# Tuning a minibinder against a plasmid stabilization system protein

The target is a plasmid stabilization system protein from Cyanobacteriota.

Target sequence: MEVVWSSGFKRSFRKITKKTPQLKNQIVNVLRLLTDDPFTPSLKSHKLGGNLAGLWSCSVTYDCRIIFNFSEDEELLEMVILLIDIGSHDEVY

Starting binder sequence: QYFLFYVNNDDDDDDILVFYPDGEIAEVEPPESMKNTKKILKILRKEYKKSGKKDKSLKKQIIFYKKLLKKIRKVFKREVKEIVKEQLQ

In silico complex, binder last:
Amino acid sequence: MEVVWSSGFKRSFRKITKKTPQLKNQIVNVLRLLTDDPFTPSLKSHKLGGNLAGLWSCSVTYDCRIIFNFSEDEELLEMVILLIDIGSHDEVY
Amino acid sequence: QYFLFYVNNDDDDDDILVFYPDGEIAEVEPPESMKNTKKILKILRKEYKKSGKKDKSLKKQIIFYKKLLKKIRKVFKREVKEIVKEQLQ
């Protein structure tokens, strides 16, 4: 399944990798796993509730998560993984 | 090994990020055809919103240009892959 970056995700990625450069490789590895199978057990992918209902979360580290969604184009019948945000638990919830 | 990620920008042209094995990240600009198609979509969506989302002709045009943009994105991604493969020989 194709992984697509939102502009918000790109901005957050640049910020977090500038602040914590060692996360870069861990994030890229998670993005590879999302492309292969978003339900790979190590990702701990799960649906979010409340204000973020309908979105998904997966783990990069204990404190670092990626917020994503499954996006479907009804005219093209194509599913993609849209990356929405990345950050600590408090920053993304 | 390299990775390509498509970036869908809300208010700017889309691009592709290339992640090289040495950790370098390159940003590849889209072709003019893609930039033009996205500009047309932006105008059409604005006009459709002004119509209260009831103008069937505008909706058909939006669908047409969305499908066109998707085709252009696939070609763009394929071309970037070929360039990167040549660089990594």

All structures and binding effects described here come from computed predictions rather than measurements.

## The binder's sheet and second helix

Round 1 makes the swap A26K in the binder's third strand, and predicted binding stays about the same. Neither alanine nor lysine holds a steady contact with the target, so the added charge seems to have no partner. The starting design remains the parent sequence, the one on which new swaps are made.

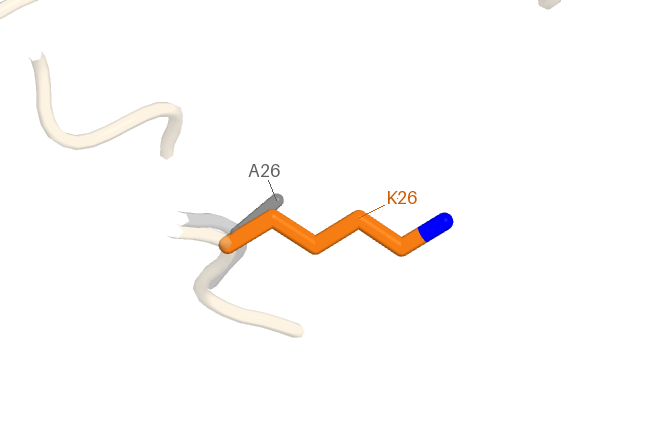
Binder swap A26K, with the old side chain gray and the new one orange; target residues, blue in close-ups, are too distant to appear here. The close-ups each come from a single predicted structure, whose polar contacts are dashed; the discussion ignores those that don't recur across predictions.

Round 2 combines L17K in the second strand with K67S in the second helix, and is predicted to diminish binding sharply. In the parent sequence, L17 rests against the target's W5 and K67 against its L76. The variant cannot be placed on the target with confidence, so its contacts are unknown. Putting a charge against a tryptophan ring in place of leucine could be costly, but so could shortening the side chain at 67. Neither swap is kept.

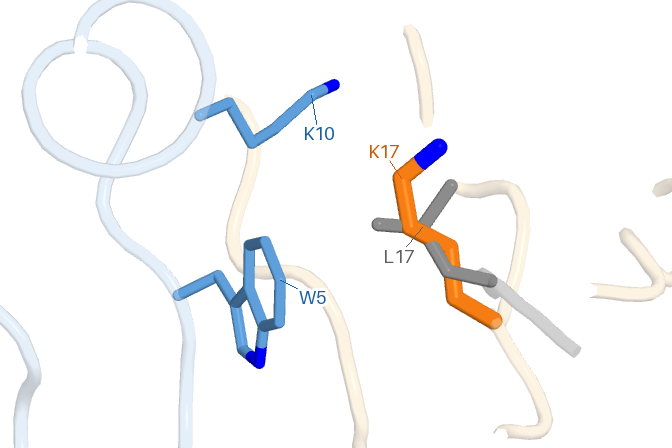
Binder swap L17K, shown with target W5 and K10.

In round 3, F5D in the first strand and K70E in the second helix are together expected to hurt badly. Binder F5 normally nestles among the target's V3, W5 and L31, while binder K70 lies against target L76 and forms a salt bridge with target E78. Again no reliable bound arrangement emerges. Aspartate is probably a poor match for that greasy patch, and glutamate could repel E78, but the two effects cannot be separated. Both swaps are dropped.

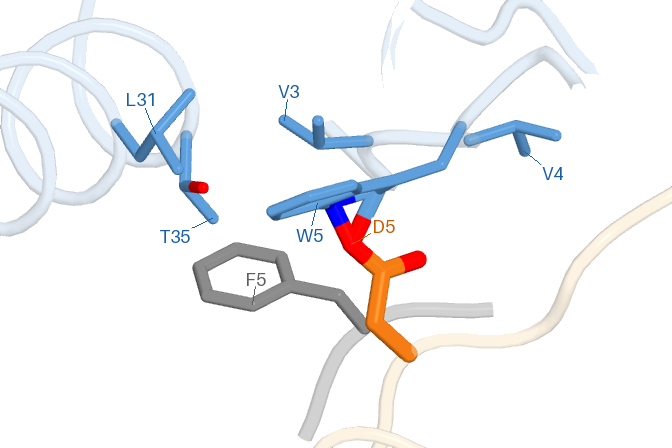
Binder swap F5D, shown with target V3, V4, W5, L31 and T35.

## Along the paired strands

Round 4 brings F3E and Y6W to the first strand, a pair predicted to boost binding. Binder F3 leaned on the target's V28 and R32; E3 still lies along R32 and adds a salt bridge to it. Binder position 6 retains its backbone hydrogen bond with target W5, the kind that pairs neighboring strands, and the tryptophan also covers target V4 and hydrogen bonds to target E2.

Nearby, binder N8 gains contact with target V4 and a backbone bond to target S7. The target's K10 picks up a hydrogen bond from binder N9 and loses its salt bridge with binder D15. Either swap could be responsible for the gain, and both enter the parent sequence.

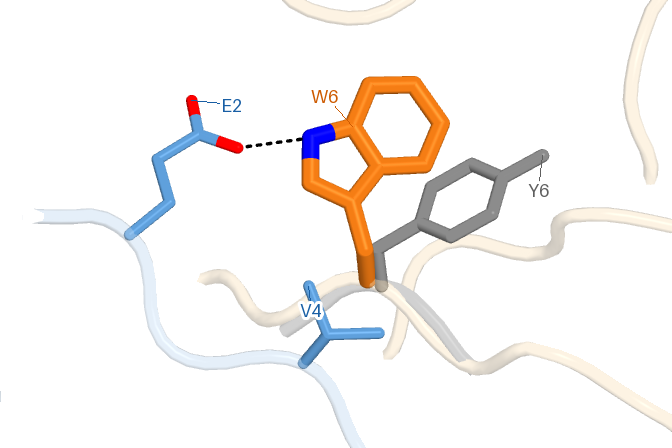
Binder swap Y6W, shown with target E2 and V4.

Round 5 tries Q1Y at the binder's N-terminus with N8E in the first strand, and is expected to hurt. Q1 had no steady contact, and tyrosine only grazes target R32. Binder E8 preserves the asparagine's contacts with target V4, W5 and S7, but brings a negative charge near target D73. Repulsion is a plausible cause, though it is not tested alone. The parent sequence stands.

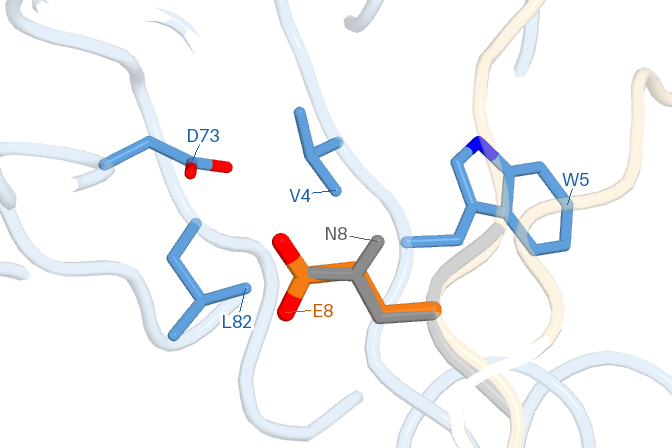
Binder swap N8E, shown with target V4, W5, D73 and L82.

E3D and N8G, paired in round 6, are predicted to diminish binding. The shorter acid at position 3 still bridges to target R32. Glycine at 8 keeps the backbone bond to target W5 but gives up target V4 and S7. Binder V7 also loses its contacts with target W5 and K10, and binder N9 its bond to K10, although binder K70 gains contact with target L76. Glycine's flexibility may loosen this end of the strand. Neither swap is carried forward.

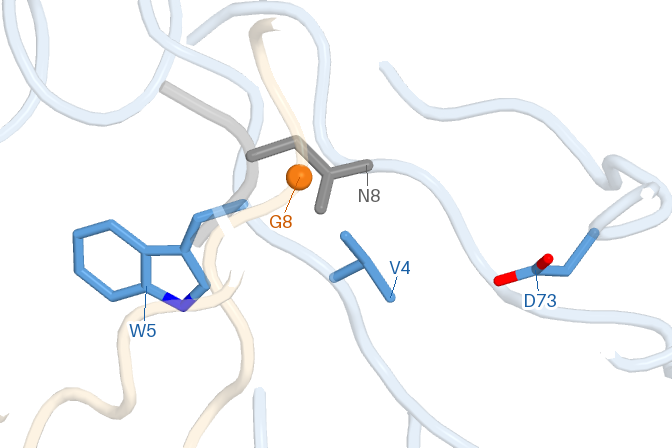
Binder swap N8G, shown with target V4, W5 and D73.

## Where the sheet meets charged target residues

Round 7 makes a single swap in the third strand, I25E, which is expected to help. Isoleucine sat against the target's F13 and K24. Glutamate gives up F13, stays against K24, and forms salt bridges with both K24 and target R14, replacing binder E27 as the arginine's partner. Binder F19 also reaches K24, and binder R45 pairs with target E75. An acid between two basic residues appears to be worth more than the lost hydrophobic contact. E25 joins the parent sequence.

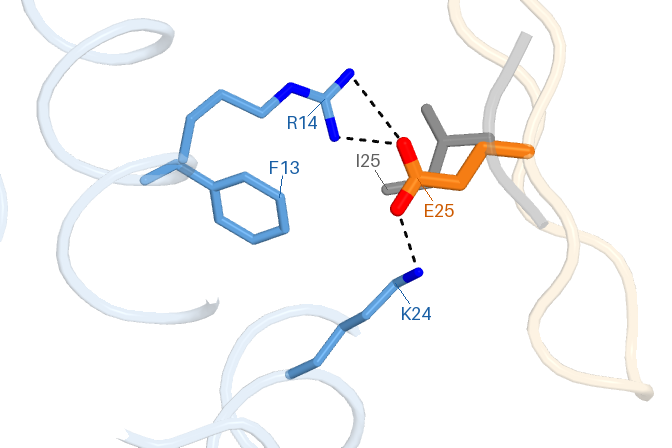
Binder swap I25E, shown with target F13, R14 and K24.

With W6Y, round 8 restores the original tyrosine and is predicted to diminish binding. Tyrosine touches the target's E2 and V4 and keeps the backbone bond to its W5, but the hydrogen bond to E2 disappears. Meanwhile, target E75 switches its salt bridge from binder R45 to binder R73. This lone swap shows that tryptophan contributes in its own right, perhaps because its indole NH is well placed for E2. W6 stays.

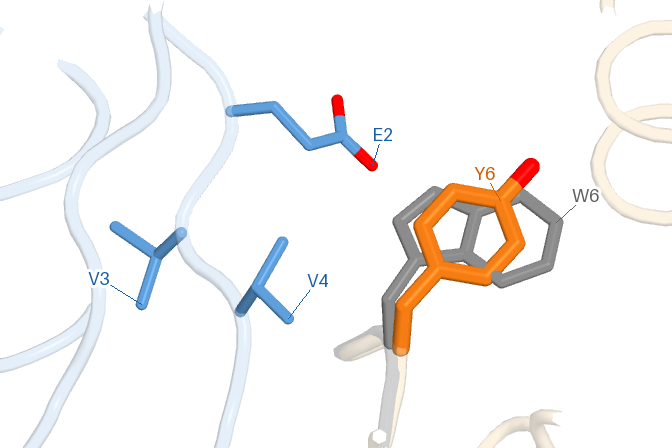
Binder swap W6Y, shown with target E2, V3 and V4.

## The binder's helices and the flanks of its sheet

Round 9 tests K42R in the first helix, with no real change in predicted binding. Neither side chain engages the target steadily in these models, and the charge is conserved. The parent sequence keeps its lysine.

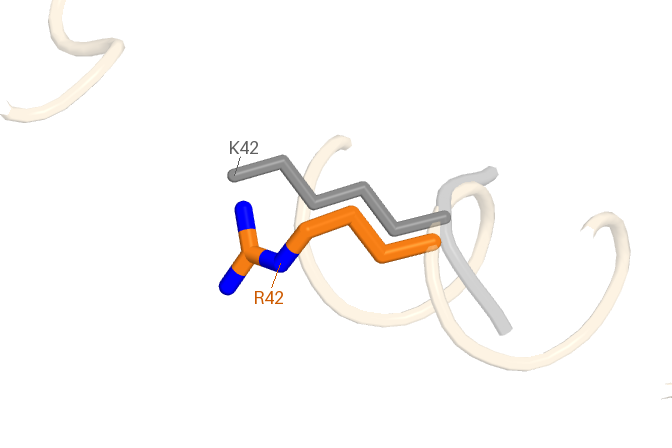
Binder swap K42R, with no target residue near enough to draw.

R45K, in the same helix, is expected to neither help nor hurt in round 10. Arginine formed a salt bridge with target E75, whereas lysine finds no lasting partner. That bridge seems to be worth little, as is common for ion pairs exposed to water. The swap is not adopted.

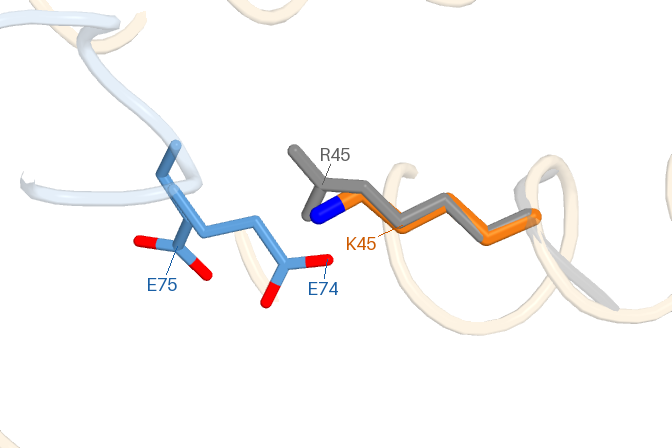
Binder swap R45K, shown with target E74 and E75.

Round 11 puts K66N in the second helix and leaves predicted binding about level. Lysine only brushed the target's E74, E75 and L77, and asparagine skims the latter two, so there was apparently little to lose. Binder K70 settles against target L76 and hydrogen bonds to its backbone, while binder R45 loses its bridge to target E75. The parent sequence is unchanged.

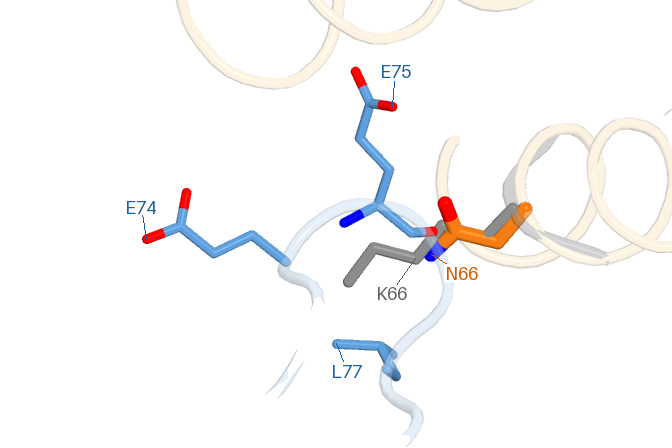
Binder swap K66N, shown with target E74, E75 and L77.

Back in the third strand, round 12's E25G is expected to hurt. The salt bridges to target R14 and K24 vanish, leaving only a faint contact with K24, and binder R45 again lets go of target E75. Glutamate now outperforms both isoleucine and glycine here, which suggests that its charge matters, though glycine may also weaken the strand. E25 is retained.

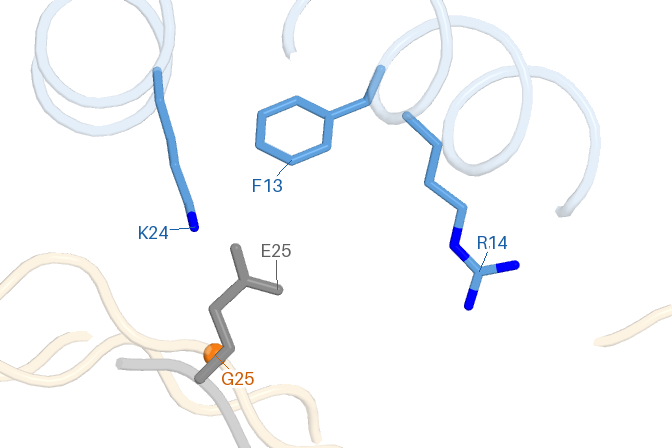
Binder swap E25G, shown with target F13, R14 and K24.

Round 13 couples R45K with the loop swap K53G, and binding is predicted to hold steady. This time binder K45 bridges to target E74, in place of the arginine's bridge to target E75. Binder position 53 has no stable contact before or after. The exact pairing at 45 again looks unimportant, and neither swap is taken up.

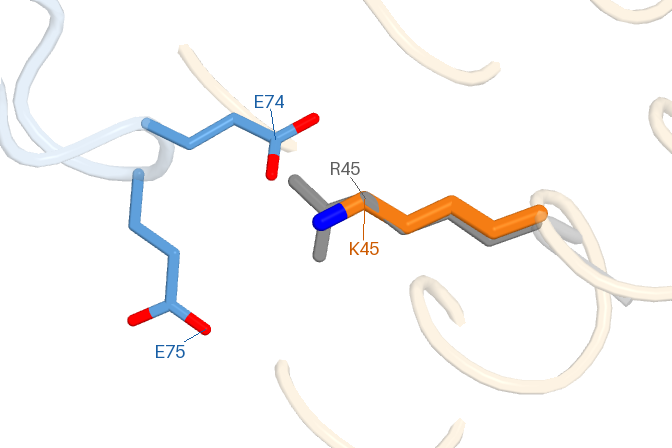
Binder swap R45K, drawn beside target E74 and E75.

In round 14, E3I in the first strand and K77R in the second helix make little predicted difference. In the parent sequence, E3 now touches target V28 as well as bridging to target R32; isoleucine merely lies against R32. Either basic residue at binder position 77 pairs with target E2. Unless the swaps offset each other, the salt bridge at position 3 seems dispensable. Both are set aside.

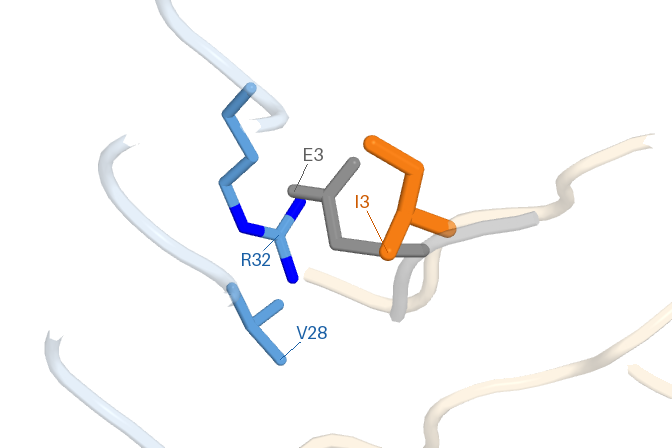
Binder swap E3I, shown with target V28 and R32.

## Around the target's acidic loop

Round 15 introduces K66R and L69Y in the second helix, and together they are predicted to boost binding. Where lysine made only glancing contact, binder R66 hydrogen bonds to the backbone of target E74 and E75 and presses against target E75 and L77. Binder Y69 keeps the leucine's contact with E75 and extends to target L76. From the binder's first helix, L41 and K42 also close in on E75, with K42 forming a salt bridge.

Arginine's several hydrogen bond donors and tyrosine's broad ring plausibly fit this loop more snugly, though neither can be credited alone. Both pass into the parent sequence.

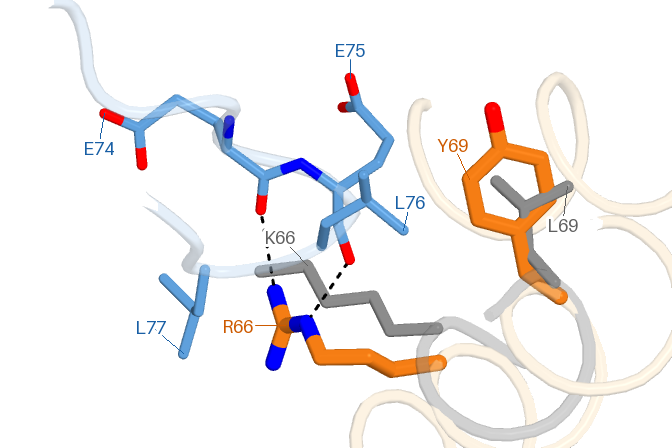
Binder swaps K66R and L69Y, shown with target E74, E75, L76 and L77.

Round 16 pairs W6I with R66K, and is expected to hurt severely. Binder I6 keeps the contact with target V4 and the backbone bond to target W5, but its side chain cannot hydrogen bond to target E2. Binder K66 trades the arginine's hold on the loop backbone for salt bridges with target D73 and E75 and contact with target L76.

Elsewhere, binder K67 and K70 gain contacts with target L76 and E78, respectively. However, binder L41 and K42 no longer press on target E75, and binder N9 loses its bond to target K10. The new ion pairs apparently cannot make up for the lost hydrogen bonds and fit, although each swap's share is unknown. Both are discarded.

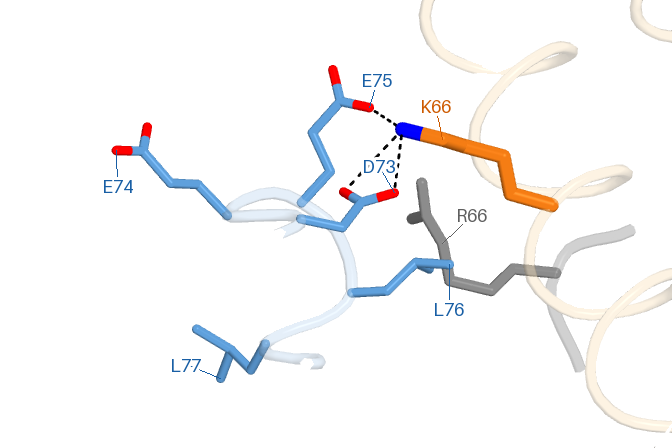
Binder swap R66K, shown with target D73, E74, E75, L76 and L77.

## The interface as a whole

The best design comes from round 15. It carries F3E, Y6W, I25E, K66R and L69Y, and is predicted to bind far better than the start, with a confidently modelled interface.

Final binder sequence: QYELFWVNNDDDDDDILVFYPDGEEAEVEPPESMKNTKKILKILRKEYKKSGKKDKSLKKQIIFYRKLYKKIRKVFKREVKEIVKEQLQ

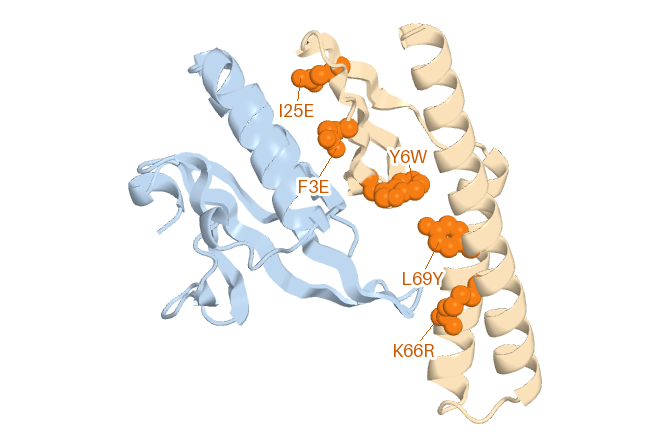
The whole final complex, with the target pale blue, the binder pale orange and side chains that differ from the start as orange spheres.

The predictions favor a binder whose first strand pairs with the target backbone at W5 and S7, using tryptophan at binder position 6 to reach target E2 and V4, and asparagine at 8. They also favor keeping binder F5, V7, L17 and F19 as a hydrophobic cluster around target W5, with glutamate at binder position 25 between target R14 and K24. Against the target's E74 to L77 stretch, the preferred combination is binder R66 with Y69, while binder K70 and K77 supply positive charge for target E78 and E2. Binder positions 3, 26, 42, 45 and 53 appear tolerant of the swaps tried.

The models argue against tyrosine at binder position 6 and glycine at 25. On the less direct evidence of paired swaps, they also disfavor charges at 5 or 17, an acid at 8 or 70, glycine at 8, and giving up W6 and R66 together.